The target is a phosphomannose isomerase type I catalytic domain-containing protein from Absicoccus.

Target sequence: MKPLLCKGYPTRSIWANDLLAKKRGYDIPIGTFWDVSIHDHVPSTIQNLENQPYLKDLIKANPKDLLGPGLNTTDFIQCVYLDAKDNLSIQVHPDDAYAQTHAHDNGKFETWYILDAKPGATLVGGTTTTDANIIKKELLSGEIKPYLKQWPVHTGDYFIIPNGTLHALGSGILALEIGTNSDTTYRFYDYDRVDTQGKKRPLQIEDSFNVAHFENTIGFIPVHDTSCRLCEDPFIVDDIYVTNNQKIMCGPAFCIITNVTDSDILYTWKEDTQTLPAYDSLFVPYSAEELTLHTGHVLVSRPKKG

Starting minibinder sequence: LPEPLDVDFGHDADPQDPLFVIEADEFLARSQALFDAGELDADDKRSLYRVLRQLKLGKNPAGDETIARIEALLKAAQ

Here is the predicted structure of the unmutated complex.
Amino acid sequence: MKPLLCKGYPTRSIWANDLLAKKRGYDIPIGTFWDVSIHDHVPSTIQNLENQPYLKDLIKANPKDLLGPGLNTTDFIQCVYLDAKDNLSIQVHPDDAYAQTHAHDNGKFETWYILDAKPGATLVGGTTTTDANIIKKELLSGEIKPYLKQWPVHTGDYFIIPNGTLHALGSGILALEIGTNSDTTYRFYDYDRVDTQGKKRPLQIEDSFNVAHFENTIGFIPVHDTSCRLCEDPFIVDDIYVTNNQKIMCGPAFCIITNVTDSDILYTWKEDTQTLPAYDSLFVPYSAEELTLHTGHVLVSRPKKG
Amino acid sequence: LPEPLDVDFGHDADPQDPLFVIEADEFLARSQALFDAGELDADDKRSLYRVLRQLKLGKNPAGDETIARIEALLKAAQ
């Protein structure tokens, strides 16, 4: 099956910026684009097939040809744009054991590639102490903010967020999330802010403390201008600068190729040359075998299995 | 262009948004159609559990009927 051009499923949020929305022809801020997703509530569609089918339905019909031998939806990798005008809530994700028992979901491991960051932008990754009793005391007293570890953020930076790690994007960041097939989030702290009805959003304090590992830290790879591996476990993410034609092999499983630039990239599959538009992703089926990228800058995400 | 959802059910949900129940009802209607066709699978059930959890966290009385209907669908789909 040919490479599949994914169409992002947009969701509005109260912290939404308009950077990616404007590029995609929306007149309103849209904070989240589910560019590569098989979740029923935010399913991605395929632009370069007749009737623009859901990616999830294609995978369900032929999982071997799309994902690869012995793979299923637990091996899927999601790609989600987060376009933050304001801070996201401080969040934490469960591992598989907790998520399956308490949320009927997979655990979530995620990574962030930073596409744009305002001067002085920061994100939260972990805490300044590992003492859970101090963290709980300061959270309940409203004094938690000094214990949230801040990280400077620049365009091209990459962050790795293991399960159980407190995290949030800060104001003025456009990021690509590459993560495991999960949408379970526990909200730890939301700055005591109110929604449009004057109500604080619910917190999941008990779940947050049950899943948190305060000894955790985030991984960080600063911006660079050469090809490298950004992530090896639980999935592989390669940062690739193509200066001439470059072959991308699909084996032993599918891959996802994301154009992380403002410019279109050409690709060729079986002598057919097509465009991968700025910020769009190809889901490259296992049965596609290979394709050739032309000059550009992409992330290639693939399952470790296989 | 696909129309954006007015609310997010998962990633950074605001279950107290007044439109949340409306979007949850539309999601439930689609899920009920899948069940009636014998096509509701494990991933569909995960999504229903997610929406159910968010409705309960929102504590919006307008969502009480939707909660009951999702619970009934999940029970029927066991």
């Amino acid at each position: 099956m040919k490479p599949l051009l994914c169409k992002g499923y947009p969701t509005r949020s109260i912290w939404a910026n308009d950077l990616l929305a404007k590029k995609r022809g929306y007149d309103i801020p849209i904070g989240t684009f589910w560019d590569v997703s098989i979740h029923d509530h935010v399913p991605s569609t395929i632009q370069n097939l007749e009737n623009q089918p859901y990616l999830k339905d294609l995978i369900k019909a032929n999982p071997k040809d799309l994902l690869g031998p012995g793979l299923n939806t637990t091996d899927f990798i999601q790609c989600v744009y987060l376009d933050a005008k304001d801070n996201l809530s401080i969040q934490v994700h469960p591992d598989d054991a907790y998520a399956q028992t308490h949320a009927h979901d997979n655990g979530k491991f995620e990574t962030w590639y930073i596409l744009d960051a305002k001067p002085g932008a920061t994100l939260v990754g972990g805490t300044t102490t590992t003492d859970a009793n101090i963290i709980k005391k300061e959270l309940l007293s409203g004094e938690i903010k000094p214990y949230l570890k801040q990280w400077p953020v620049h365009t091209g930076d990459y962050f790795i967020i293991p399960n159980g790690t407190l995290h949030a994007l800060g104001s003025g960041i456009l990021a690509l999330e590459i993560g495991t097939n999960s949408d379970t989030t526990y909200r730890f702290y939301d700055y005591d802010r109110v929604d449009t009805q004057g109500k604080k959003r619910p917190l999941q304090i008990e779940d947050s403390f049950n899943v948190a590992h305060f000894e955790n830290t985030i991984g960080f790879i600063p911006v660079h201008d050469t090809s490298c591996r950004l992530c090896e476990d639980p999935f592989i993410v390669d940062d690739i600068y193509v200066t001439n034609n470059q072959k991308i092999m699909c084996g032993p499983a599918f891959c996802i190729i994301t154009n992380v630039t403002d410019s279109d990239i050409l690709y060729t599959w079986k002598e057919d040359t097509q465009t991968l538009p700025a910020y769009d992703s190809l889901f490259v089926p296992y049965s596609a075998e290979e394709l050739t990228l032309h000059t550009g800058h992409v992330l290639v995400s693939r399952p470790k299995k296989g | 262009l696909p129309e954006p959802l007015d609310v997010d059910f998962g990633h950074d949900a605001d279950p107290q948004d007044p439109l949340f129940v409306i979007e949850a009802d539309e999601f439930l209607a689609r899920s009920q159609a899948l069940f009636d066709a014998g096509e509701l699978d494990a991933d569909d059930k995960r999504s229903l559990y997610r929406v159910l959890r968010q409705l309960k966290l929102g504590k919006n009385p307008a969502g009480d009927e939707t909660i009951a209907r999702i619970e009934a669908l999940l029970k029927a789909a066991q």

All structures here are computed rather than measured, as is every verdict on whether binding improves, declines or holds.

Step 1 makes P4G in a loop near the binder's N-terminus, and the variant ranks about level with the start. Neither the proline nor the glycine version can be placed reliably on the target, so there are no contacts to compare. The starting design remains the baseline, the best design so far.

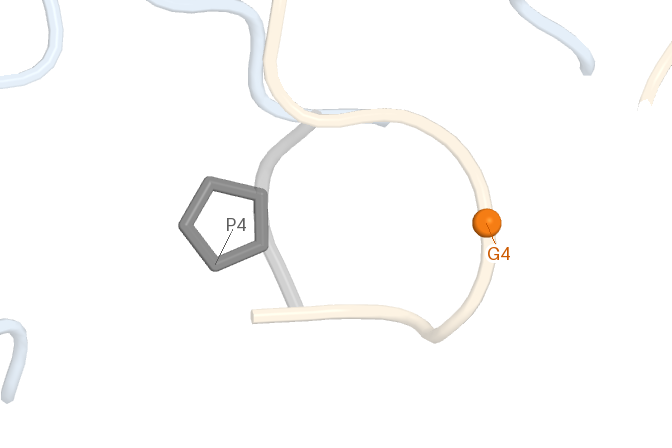
P4G, with the earlier binder superposed on the new pose and the old side chain in gray, the new residue in orange and blue reserved for target residues, none of which is near enough to draw. Dashes in these pictures mark polar contacts in a single prediction; the text follows the consensus of the predictions, so the two can differ.

Step 2, P15I+L57G, ranks worse. It replaces a loop proline and removes a hydrophobic side chain from the binder's helix 2. Glycine tends to destabilize helices, but without a dependable pose before or after, the cause stays open. Neither substitution is kept.

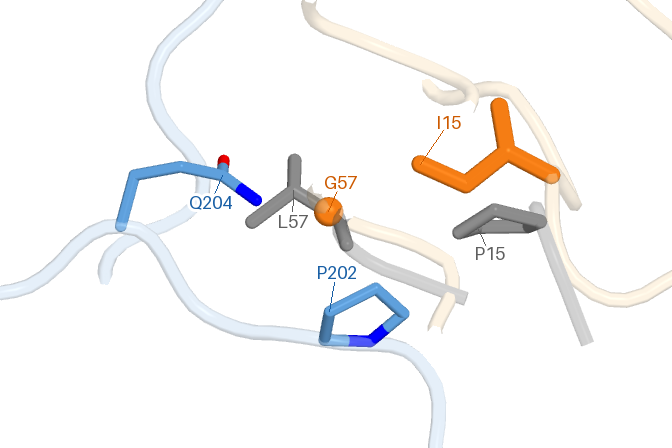
P15I+L57G, with target residues Pro202 and Gln204.

In step 3, L5D+G10T changes two binder loop positions, and the modelled interaction gets weaker. Both complexes are again too uncertain for contacts to explain the result, and the baseline stays as it is.

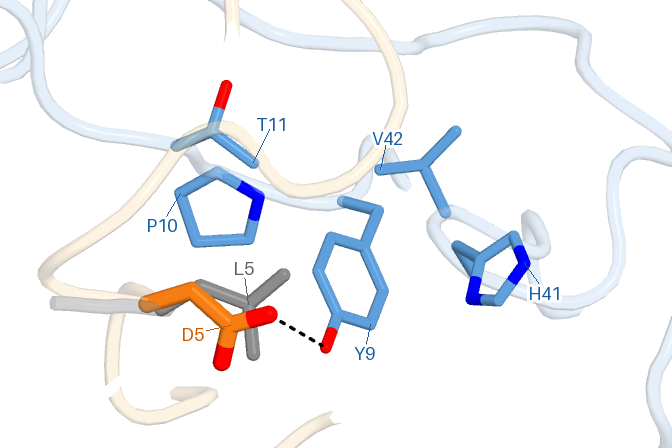
L5D, with target residues Tyr9, Pro10, Thr11, His41 and Val42.

Step 4 introduces F27A in the binder's helix 1, and the design ranks far better. The binder now takes up a well-defined pose, although its Ala27 makes no lasting contact with the target. Losing the bulky ring may help this particular sequence settle into place, but no contact at the position accounts for the gain. This variant becomes the baseline.

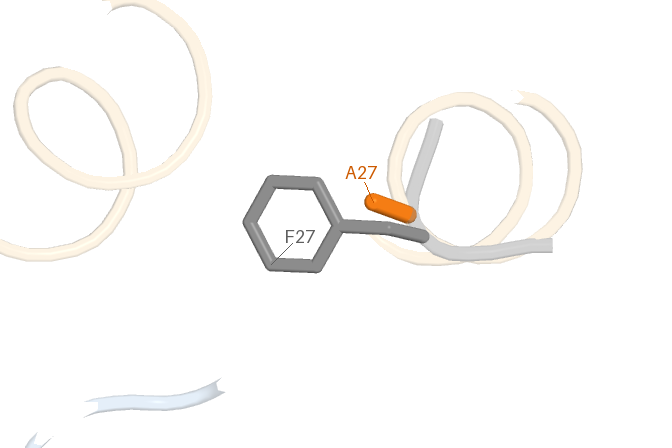
F27A, with the earlier binder superposed on the new pose and no target residue close enough to show.

With D44S+R50N in helix 2, step 5 makes the modelled interaction stronger. The binder's Asp44 forms a salt bridge with target Lys60 but also lies near the like-charged target Asp40. Serine gives up the bridge and replaces the repulsion with a hydrogen bond to Asp40. The binder's Arg50 hydrogen-bonds to target His41, forms a salt bridge with target Asp183 and rests against both, whereas asparagine only leans on Asp183.

Elsewhere, binder Leu5 gains backbone hydrogen bonding with target Arg12, while binder Ser47 loses its bond to target Asp40. Relief of charge repulsion is a plausible reason for the improvement, though neither substitution is tested alone. Both are carried forward.

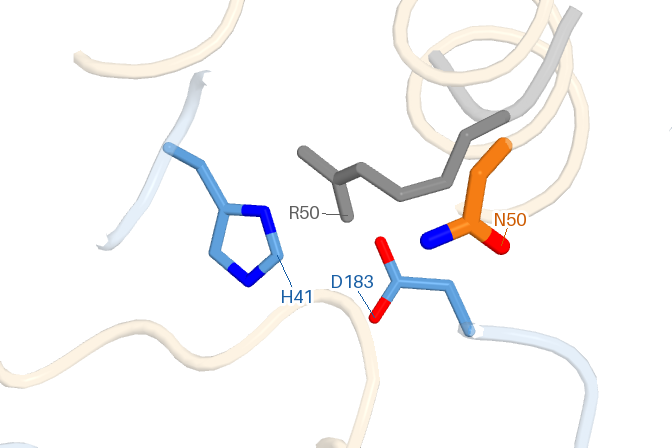
R50N, with target residues His41 and Asp183.

Step 6, G10L, ranks far worse. In the baseline, the binder's loop residue Gly10 hydrogen-bonds through its backbone to target Thr185. With leucine there, the binder no longer has a reliable placement. The loop probably needs either the small size of glycine or the backbone angles it allows, and Gly10 stays.

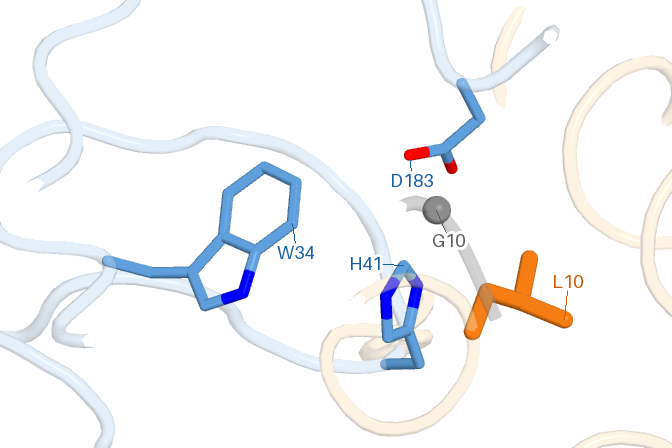
G10L, overlaid on the earlier design's pose, with target residues Trp34, His41 and Asp183.

Step 7 tries Q16S in the binder loop preceding helix 1, and the modelled interaction weakens. Binder Gln16 reaches into a target loop, hydrogen-bonding to Asp195 and the backbone of Lys200 while lying against Lys199 and Pro202. Serine is also polar but seems too short for the job, as it only grazes those residues. Binder His11 loses its hydrogen bond to target Lys108 as well. The substitution is dropped.

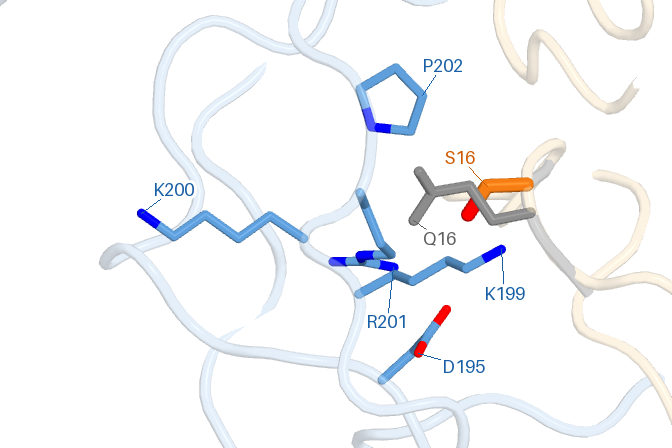
Q16S, with target residues Asp195, Lys199, Lys200, Arg201 and Pro202.

Step 8 combines G10Y+S44K and ranks far below the baseline. No trustworthy pose remains in which to look for the hydrogen bonds that binder Gly10 and Ser44 make to target Thr185 and Asp40, respectively. The result fits the idea from step 6 that binder position 10 cannot take bulk, although the lysine may contribute. The baseline is unchanged.

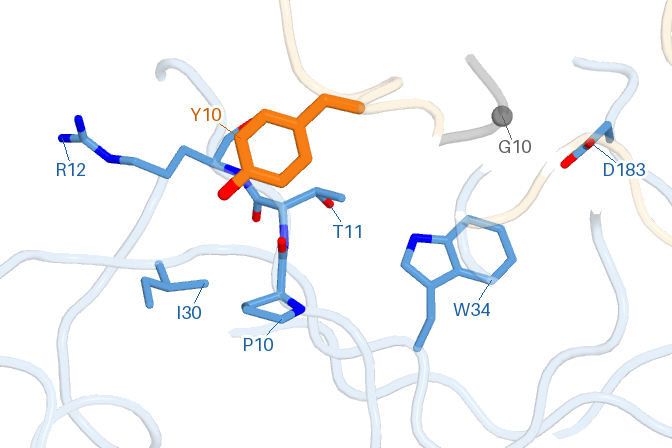
G10Y, overlaid on the earlier design's pose, with target residues Pro10, Thr11, Arg12, Ile30, Trp34 and Asp183.

In step 9, Q16Y makes the modelled interaction much weaker. Tyrosine still lies against target Lys199 and Pro202, but it lacks glutamine's hydrogen bonds to target Asp195 and the Lys200 backbone. Taken with the serine result, this suggests that filling the space is not enough and that the site favors an amide held at the proper distance. The binder keeps Gln16.

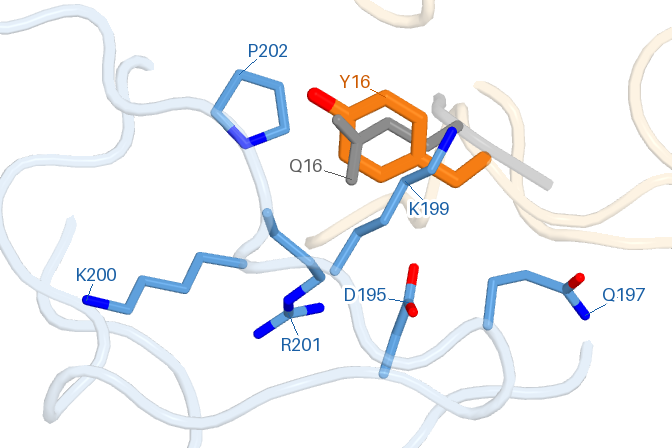
Q16Y, with target residues Asp195, Gln197, Lys199, Lys200, Arg201 and Pro202.

Step 10 returns to P4G, which on the present baseline ranks better. Binder Pro4 sits against target Pro10, Arg12 and Ile30, whereas glycine has no persistent partner. The neighboring binder Leu5 now packs against target Pro10, Arg12 and Ile28, and the binder's Leu1 and Pro2 give up contacts at the tip of the chain. A more flexible backbone may let the leucine take over the surface that proline leaves. P4G joins the baseline, and its neutral showing in step 1 illustrates how much a substitution depends on the rest of the sequence.

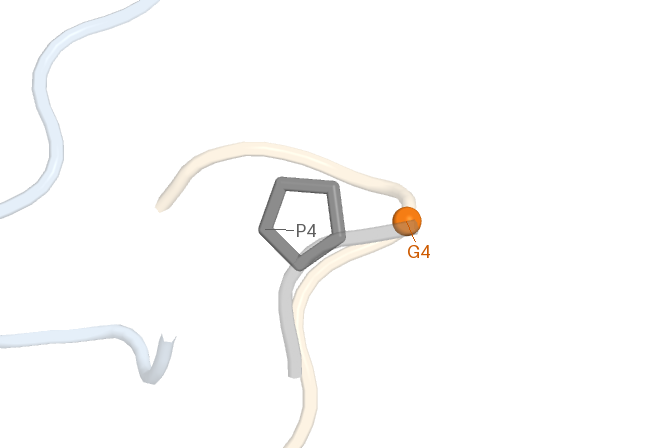
P4G, with the preceding binder superposed on the new pose and no target residue within drawing range.

V7Q, in step 11, ranks worse. The binder's loop residue Val7 only brushes target Thr11 and Arg12, and glutamine adds a hydrogen bond to target Tyr9. However, binder Asp8 loses its hydrogen bonds to target Thr11 and Trp34, and binder Leu5 comes away from target Thr11. The new bond appears not to repay the disturbance to its neighbors, and valine is retained.

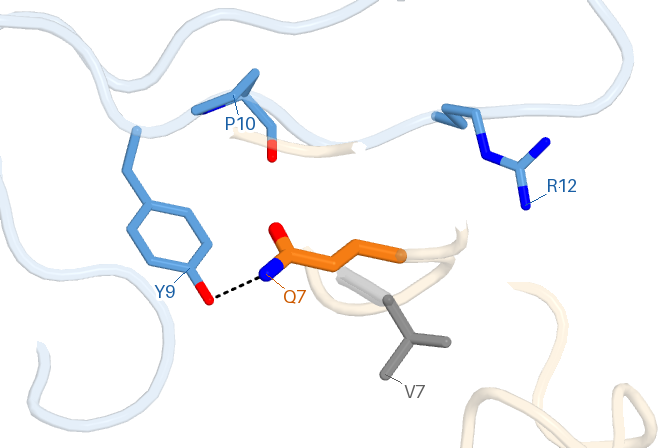
V7Q, with target residues Tyr9, Pro10 and Arg12.

Step 12 applies D14S+A27F, and the modelled interaction gets stronger. The binder's loop residue Asp14 presses against target Ile14, Asp195 and Arg201, which puts its negative charge beside that of Asp195. Serine removes the charge and only lightly touches target Ile14 and Arg201. The restored binder Phe27 packs against target Asp40 and His41. Binder Leu5 also rearranges, trading the packing it gained in step 10 for contact with target Tyr9 and backbone hydrogen bonds with target Pro10 and Arg12.

The gain could come from reduced repulsion, the ring's packing or both. Phenylalanine evidently can fit at binder position 27, so the benefit of removing it in step 4 probably depends on the surrounding sequence. Both substitutions enter the baseline.

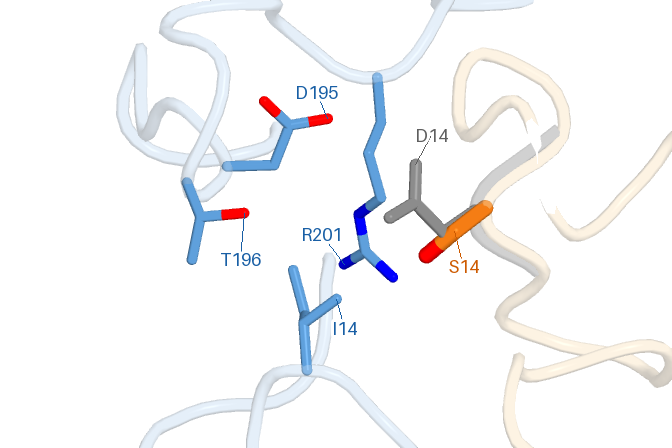
D14S, with target residues Ile14, Asp195, Thr196 and Arg201.

Step 13, Q16M+R53V, ranks far worse. In the baseline, binder Gln16 hydrogen-bonds to target Asp195 and lies against target Lys199 and Arg201, while Arg53 in the binder's helix 2 skims the target from Asp183 to Tyr186. The variant cannot be placed with confidence. Methionine lacks glutamine's amide, which fits the earlier losses at this position, but the valine, a poor helix former, may share the blame. Neither is adopted.

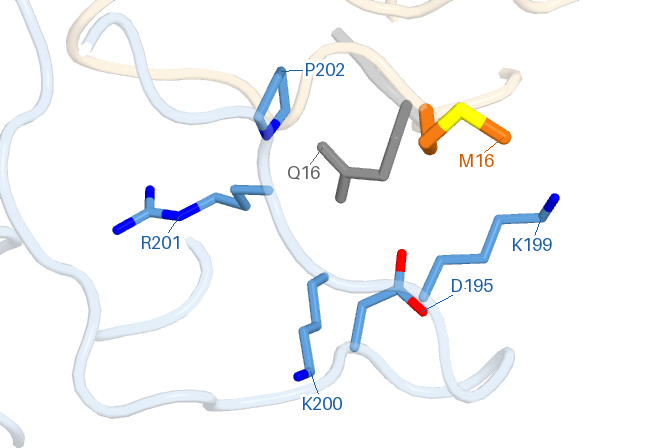
Q16M, overlaid on the earlier design's pose, with target residues Asp195, Lys199, Lys200, Arg201 and Pro202.

Step 14 makes F9G+L57F, and the modelled interaction becomes much weaker. The binder's loop residue Phe9 rests on target His41, and its helix 2 residue Leu57 on target Pro202 and Gln204. Neither replacement holds a steady contact. The pose shifts, and binder Leu5 loses its backbone pairing with target Pro10 and Arg12. Removing one hydrophobic support and enlarging the other may together unseat the binder, though their effects cannot be separated. The pair is discarded.

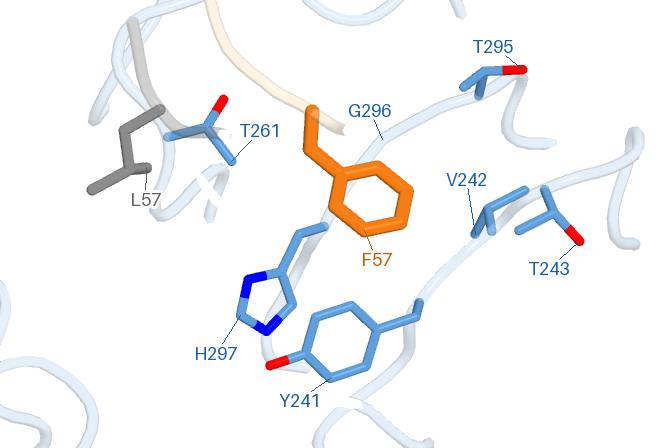
L57F, with the earlier binder superposed on the new pose, near target residues Tyr241, Val242, Thr243, Thr261, Thr295, Gly296 and His297.

The best design overall comes from step 12. It differs from the start by P4G+D14S+D44S+R50N, ranks far better than the start and has a confidently predicted interface.

Final sequence: LPEGLDVDFGHDASPQDPLFVIEADEFLARSQALFDAGELDADSKRSLYNVLRQLKLGKNPAGDETIARIEALLKAAQ

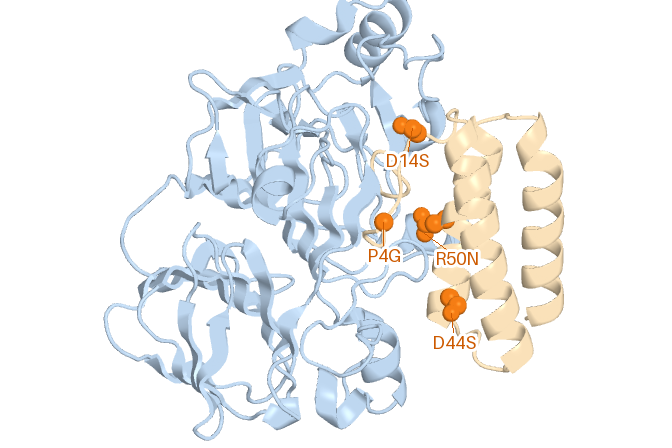
The whole final complex, with the target in pale blue, the binder in pale orange and the side chains that differ from the start as orange spheres.

Against this target, the predictions favor a binder whose long N-terminal loop lies closely along the surface. Binder Leu5 and Asp8 pair through their backbones with the target strand at Pro10 and Arg12, and binder Asp12 forms salt bridges with target Arg187 and Arg201. In this binder loop, the preferred residues are glycine at position 10, valine over glutamine at 7 and, once the pose is established, glycine at 4. Binder position 16 does best with glutamine, whose amide reaches target Asp195.

Further support comes from binder Phe9, Phe27 and Val51 around target His41, and from binder Leu57 on target Pro202 and Gln204. Small, neutral polar residues are favored at binder positions 14, 44 and 50, although the evidence for these, as for positions 9 and 57, comes only from paired substitutions. The predictions argue against bulk at binder position 10, losing the amide at 16, placing acidic side chains beside target Asp40 or Asp195, and adding a hydrogen bond at the cost of the neighboring loop contacts.